# Shaping an antibody Fv against an Actinomycetes cyclase

Our target is a cyclase from Actinomycetes: MPILRVQHSVPSFDTWKQLFDRDPIDRKRSGVRHYWIRRGVADPAMVMVDLEFAEFDEAEEFRHRLHGLWAGPAHPLVQDPQTWIIETVESVEL

Our starting antibody Fv: VH: QVQLVQSGAEVKKPGASVKVSCKASGYTFTFNSINWVRQAPRQGLEWMGMIIPNNGDTRYAQKFKDRVTMTRDTSTSTVYMELSSLRSEDTAVYYCARYNGEDIILGIVYWGQGTLVTVSS VL: DIVMTQTPLSLSVTPGQPASISCRSSESVLLGTNMNFLYWYLHKPGQPPQLLIYLASNRASGVPDRFSGSGSGTDFTLKISRVEAEDVGVYYCMQDVSEVLTFGGGTKVEIK

The two are predicted to dock like this:
């Protein structure tokens, strides 16, 4: 299952989280099946979001809409956004 | 309270440049964008561009991108808008304005008092 | 850049009567399924602009309930149910969905 991996800095986590929680892109309708929000331990301003999809085309469309959000209303909330579409090659429980 | 205080009125000749300052107070001078909006006599509001004070990132309206430069000085909590190659149609009141940092969905909420720039020969 | 077109250009209104202002955008200001990044401002003489409505339909703090906004996508309306003398000024719609913010041309509201 493809994962859209998102990384950016957020100098105000609470302000960014308010917009995230309002879900302007509509994650469920867009095909997001699960997501994780992680922060840097040493750098709490660094945020990573992984979003799991069933299909690559869904992940690509969400990435496009996310760039639209960053170009517009989310622009002041995030710095240096980066994205990757990745897949799990191996997962092992030890 | 959040306040944006702008520099005073200016009179310029065509071809000159003007640099308007906007000093922020009452909040942490952070990544909340500072926008510049002008209104010429008998005209509407016109967005010129914005700057993010934290990293200096800027975006400009297409109309102004070749003539406008926005900068900041974090040590004085001040942003600047410089408009070059002035023409008579650049006569306007220039406002700096800020988003509501606690609810970004509110859009632009805090406005400076405005700076009159007059371009005449 | 997204072009915002307001109609009418001006209104002359008897006090206590309703007013309605239209704003149309050249591109959708709807992000996702439910958020229209469309804002209404009032610019009164001698004052900076004042936010009235955010996200198409939500009144800003301290704004009287006689102001209401509606619409979605490209077509928006601001209504004033009973115009008062203090409502005089120029009303602007503004979009904040794209990298470049744009204002409508304005609608001047006057008391006759």

Every structure and every effect on binding here is computed, with nothing measured.

## The light-chain loops

Round 1 makes the mutation L:S98F, and predicted affinity is far lower. (H: and L: mark the antibody's chains, each numbered sequentially; target residues have no prefix.) This CDR-L3 serine only grazes A71 and G72. With phenylalanine, the antibody cannot be placed reliably, perhaps because the ring lacks room.

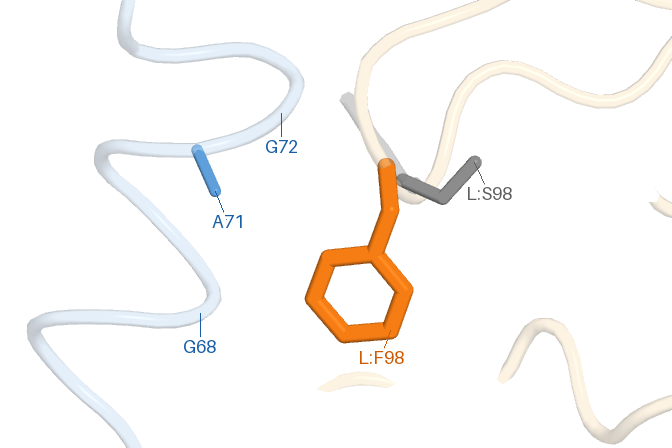
L:S98F near G68, A71 and G72, with the old side chain gray, the new one orange and target residues blue. Dashes in these pictures mark polar contacts in a single prediction; the description keeps to bonds found in a majority of the models.

Round 2 moves next door with L:V97W, and the predicted effect is strongly negative. The valine brushes G68, G72 and P73. Tryptophan leaves the binding mode uncertain, so crowding is again only an inference.

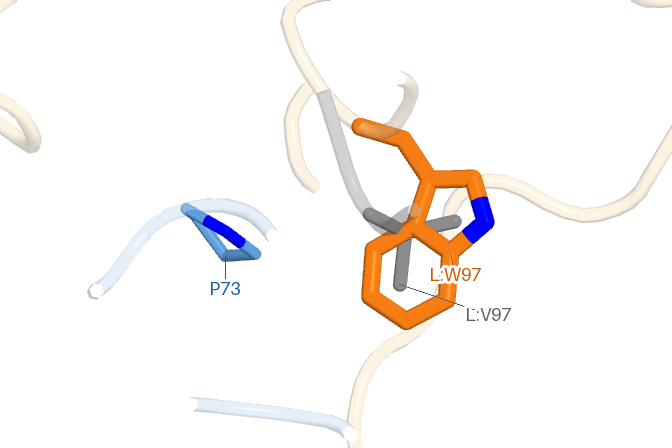
L:V97W beside target P73.

In round 3, L:G32F is predicted to bind much more weakly. This CDR-L1 glycine shares a backbone hydrogen bond with P24, a close approach that may suit a residue without a side chain. The variant has no dependable pose.

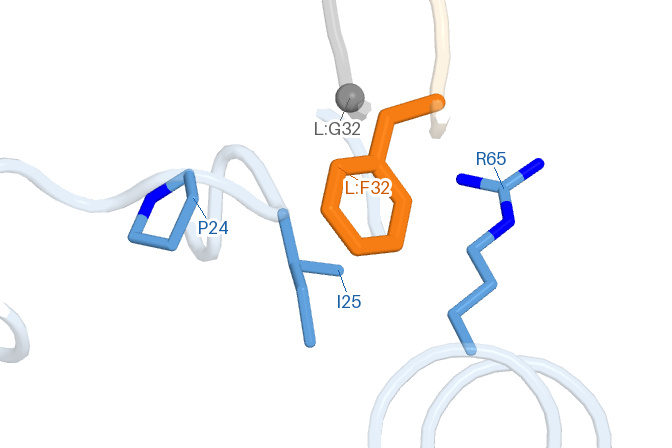
L:G32F with target P24, I25 and R65.

## The loops around target P73 to L77

Round 4, still on the starting design, tries H:I104N, and predicted affinity is lower. The CDR-H3 isoleucine rests against L77. A polar amide is probably a poorer partner for leucine, though the new complex is too uncertain to confirm that.

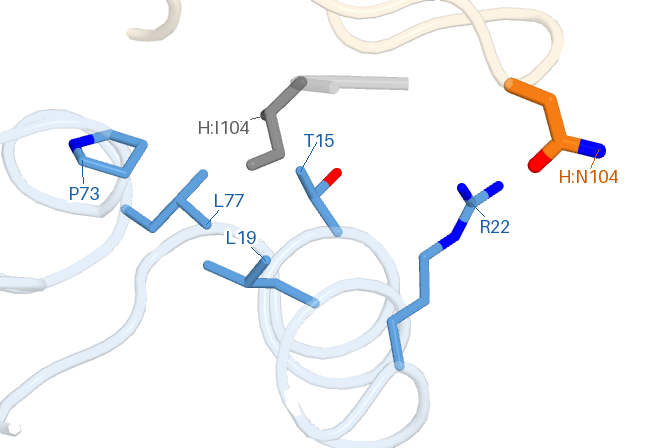
H:I104N laid onto the earlier design's pose, with target T15, L19, R22, P73 and L77.

Round 5 combines H:I52S/L:L31W, and the predicted effect is strongly positive. In CDR-H2, serine gives up the isoleucine's contacts with H75 and P76. In CDR-L1, where leucine meets only L69, tryptophan spreads across P24, I25, L69 and P73, a nonpolar patch suited to a broad ring. The antibody also shifts, bringing H:L106 against L77 and trading several hydrogen bonds. We cannot divide the credit, and both mutations enter the current lead.

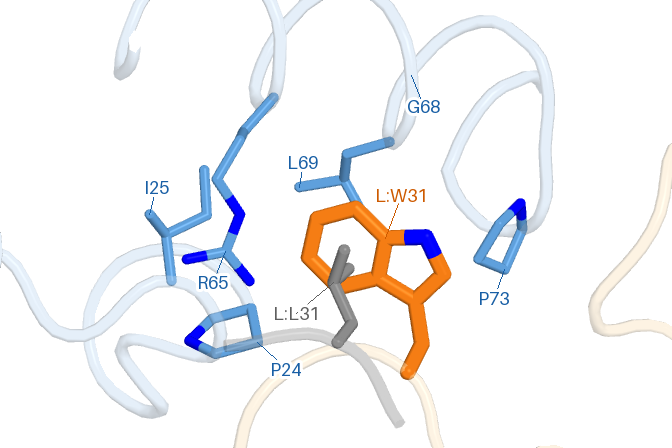
L:L31W among target P24, I25, L69 and P73.

With H:S33T/L:V97A in round 6, predicted affinity is higher, and both are kept. The threonine just reaches H75, while alanine skims G72 and P73 as valine does. Those light contacts explain little. Elsewhere, H:N55 gains a hydrogen bond to D80, H:R59 settles against A71, and L:G32 takes over the P24 backbone bond from L:T33, suggesting an indirect effect.

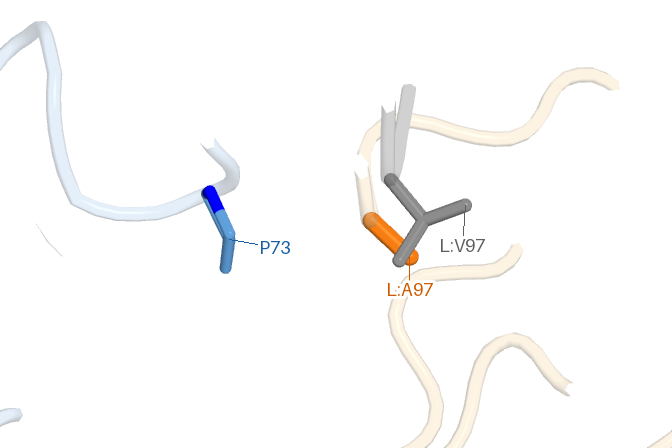
L:V97A beside target P73.

Round 7 brings H:D103H/L:G32I, which is predicted to bind far more weakly. In the current lead, H:D103 hardly meets T15, whereas L:G32 bonds to the P24 backbone. No trustworthy pose emerges for the variant. Round 3 makes the glycine's loss a suspect, but either mutation could contribute.

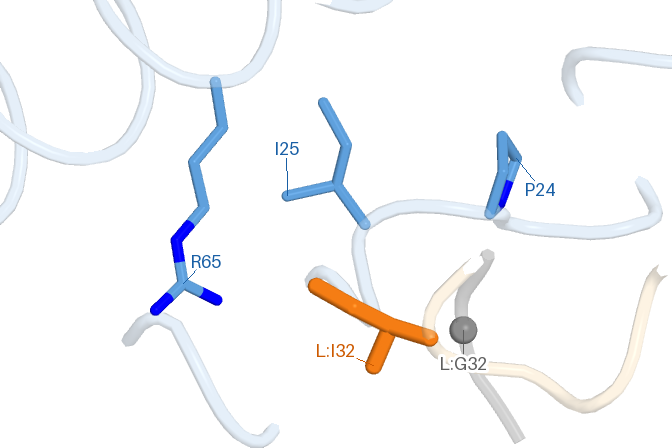
L:G32I with target P24, I25 and R65.

Round 8 changes one residue, H:G101T, and the predicted effect is positive. This CDR-H3 position keeps its backbone hydrogen bond to T15, and the new side chain nestles against P76 and L77, plausibly filling space that glycine leaves empty. H:I104 also gains contact with R22. The threonine joins the current lead.

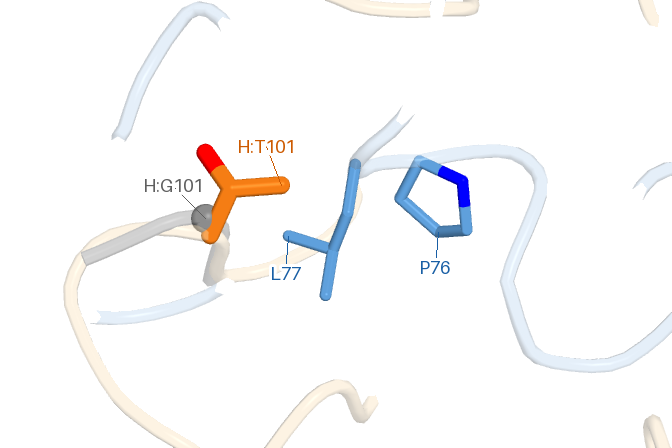
H:G101T next to target P76 and L77.

## The heavy chain at target H75 and T15

For round 9, H:M50D/H:E102D, predicted affinity is lower. Methionine lies against H75, which the short, charged aspartate scarcely reaches. At H:102, the backbone hydrogen bond to T15 disappears, and neighbouring H:T101 comes away from P76 and L77. The lost packing may outweigh a new bond from H:T101 to S12. We keep neither mutation.

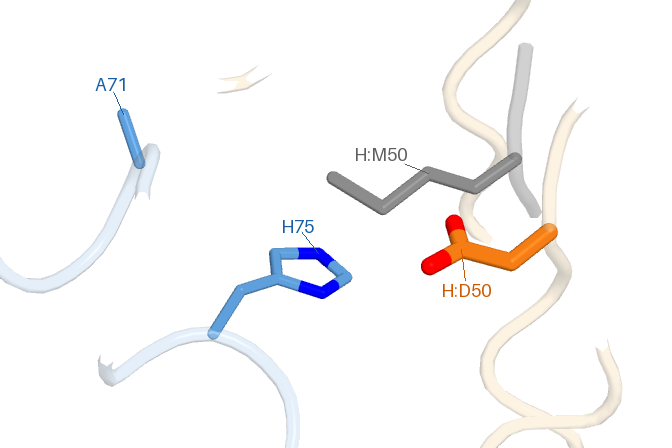
H:M50D near target A71 and H75.

Round 10 introduces H:F31W/H:T33K/L:D96I, and the design is predicted to bind more tightly. The tryptophan stays on P11, although that position loses its backbone bond to Q79. Lysine preserves the threonine's contact with H75 and adds hydrogen bonds to the backbones of H75 and V78; its long reach and terminal amine suit backbone carbonyls. L:I96, like the aspartate, only brushes G72 and P73. The lysine is a tempting explanation, but it is not tested alone. All three carry forward.

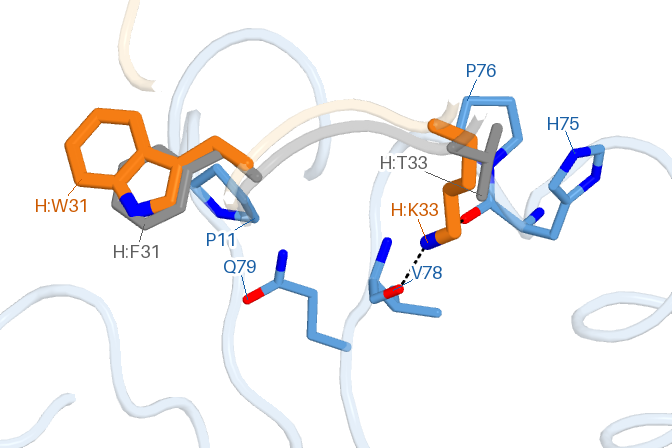
H:T33K and H:F31W with target P11, H75, P76, V78 and Q79.

In round 11, H:R59K/H:D103R/H:I104N has a strongly negative predicted effect. H:R59 bonds to the A71 backbone and lies along A71 and H75; lysine, with the same charge but no flat guanidinium group, holds none of this. H:103 remains marginal at T15. H:N104 meets T15 and hydrogen-bonds to Q18, but abandons the isoleucine's contacts with L19 and R22. As in round 4, lost nonpolar packing may be part of the cost.

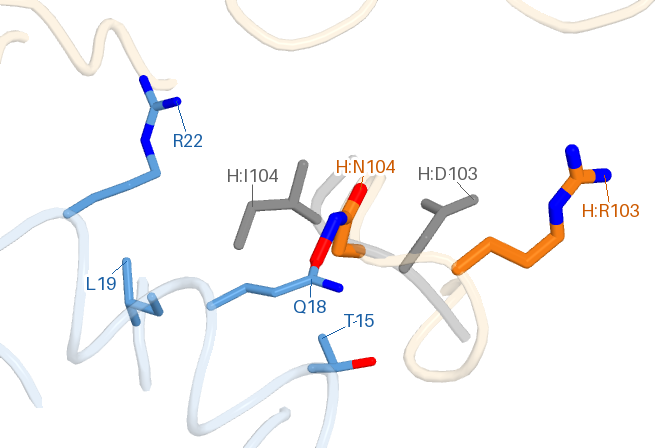
H:I104N and H:D103R facing target T15, Q18, L19 and R22.

## CDR-L1 and the edges of the site

Round 12 applies L:W31M/L:F37V to the current lead from round 10, and predicted affinity is much lower. Methionine retains L69 and P73 but lets go of P24 and G68. Valine still meets P73, as phenylalanine does, while L:M35 loses P24. Removing both aromatic side chains appears to leave this patch poorly covered.

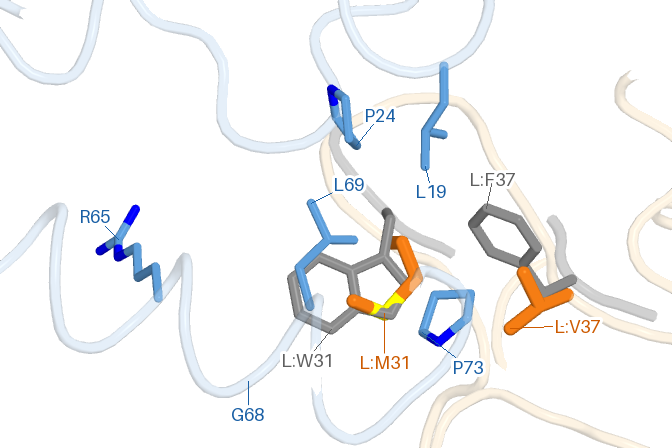
L:W31M/L:F37V with target P24, G68, L69 and P73.

Round 13, H:N54H/L:F37W, is predicted to bind far more weakly. Histidine sits against Q79 just as asparagine does, and tryptophan adds L19 to the existing P73 contact. Further away, H:I104 takes over P76 and L77 from H:T101, and H:R59 loses its packing against A71. With gains as well as losses, the contacts do not readily explain so large a drop.

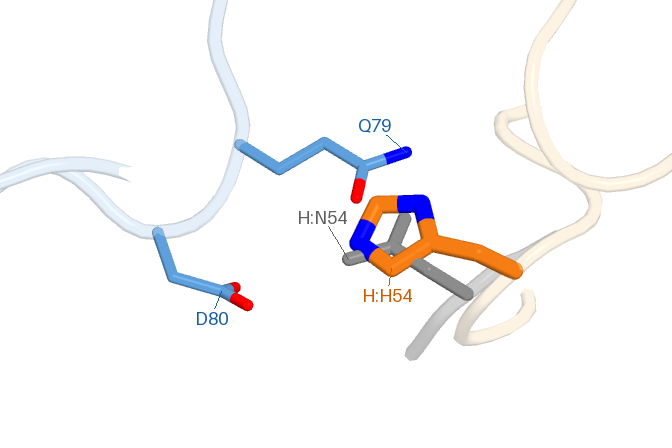
H:N54H beside target Q79 and D80.

Next comes H:W31G/H:I105T/L:W31L in round 14, with a strongly negative predicted effect. Glycine leaves only a faint touch where H:W31 covers P11, and leucine keeps just P73 from the patch under L:W31. The threonine hydrogen-bonds to R22, where isoleucine has no lasting contact. As the antibody shifts, H:D103 gains a salt bridge to R22, while H:T30 and H:N54 lose their hold on Q79. The new polar bonds apparently cannot repay these losses.

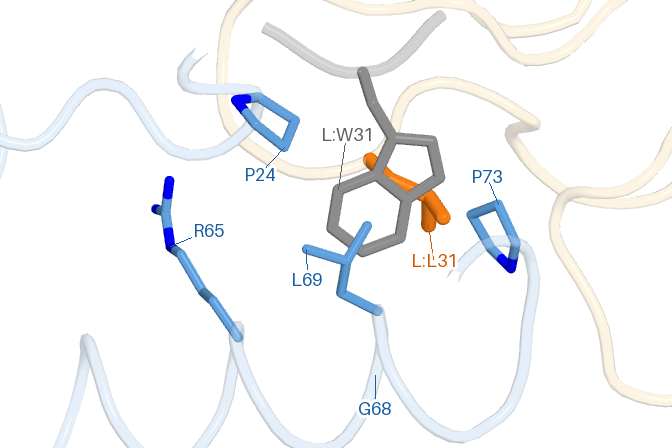
L:W31L among target P24, G68, L69 and P73.

Round 15 tests L:G32R alone, and predicted affinity is lower. The P24 backbone bond survives, and arginine adds packing along I25, D26 and R29, plus a hydrogen bond to S30. But it also brings positive charge close to R29 and R65. Together with the earlier replacements, this suggests a position that takes large side chains poorly, with repulsion a possible cost for arginine.

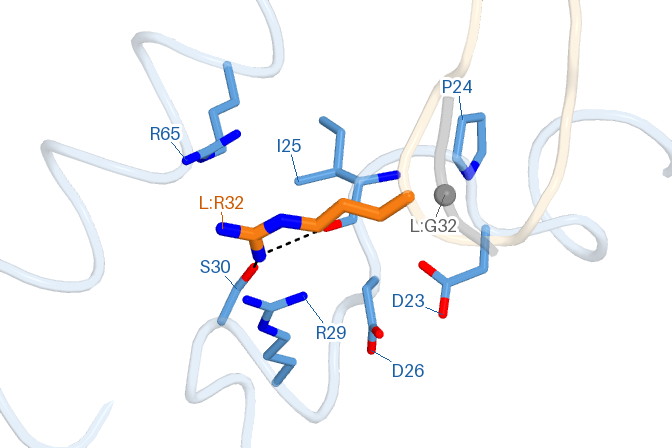
L:G32R with target P24, I25, D26, R29, S30 and R65.

In round 16, L:W31M/L:G32I is predicted to bind much more weakly. Methionine reaches P24, L69 and P73 but misses G68. Isoleucine touches P24 without the glycine's backbone bond, and L:M35 slips off that proline. The loop's grip on P24 seems to loosen, though we cannot separate the two mutations.

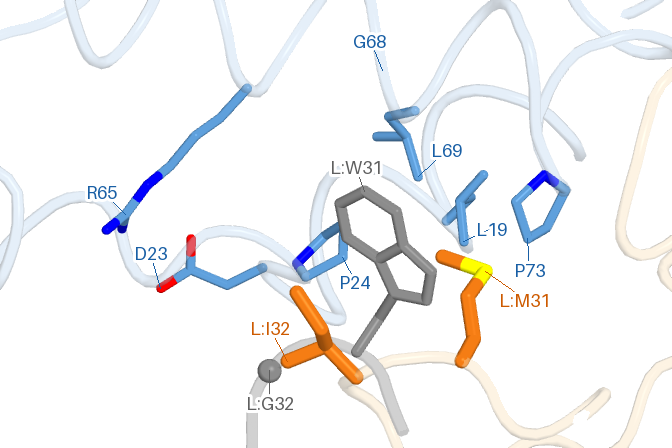
L:W31M/L:G32I near target P24, G68, L69 and P73.

## The whole interface

The best design overall comes from round 10. It carries H:F31W/H:S33K/H:I52S/H:G101T and L:L31W/L:D96I/L:V97A, has a confidently modelled interface, and is predicted to bind far more tightly than the start.

Here is its sequence: VH: QVQLVQSGAEVKKPGASVKVSCKASGYTFTWNKINWVRQAPRQGLEWMGMISPNNGDTRYAQKFKDRVTMTRDTSTSTVYMELSSLRSEDTAVYYCARYNTEDIILGIVYWGQGTLVTVSS VL: DIVMTQTPLSLSVTPGQPASISCRSSESVLWGTNMNFLYWYLHKPGQPPQLLIYLASNRASGVPDRFSGSGSGTDFTLKISRVEAEDVGVYYCMQIASEVLTFGGGTKVEIK

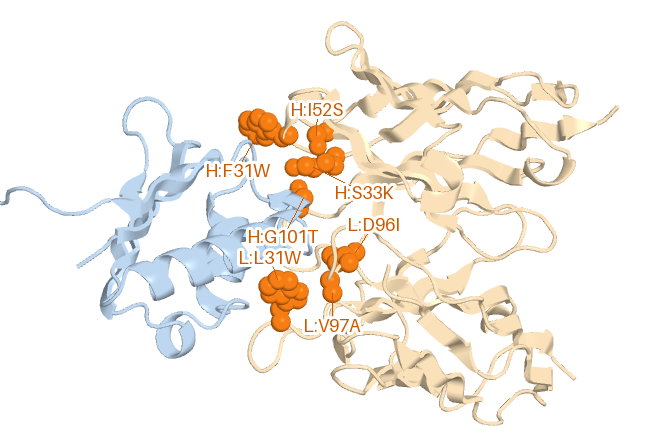
The final complex, with the target pale blue, the binder pale orange and side chains that differ from the start as orange spheres.

So what does this target want? On the light chain, the predictions favor a broad aromatic at L:31 over P24, G68, L69 and P73, supported by L:M35 and L:F37, with glycine at L:32 bonding to the P24 backbone.

On the heavy chain, they favor surrounding H75 with H:M50, H:R59, H:Y99 and a long hydrogen-bond donor such as H:K33. They also favor a compact threonine at H:101 against P76 and L77, a nonpolar H:104 along Q18, L19 and R22, and an aromatic H:31 on P11. Many of these preferences rest on combined mutations and remain inferences.

The predictions disfavor bulky rings at L:97 and L:98, large or positive side chains at L:32, and asparagine at H:104. Combinations that shrink L:W31, resize L:F37 or replace H:M50 or H:R59 also fare poorly, even when new contacts appear elsewhere.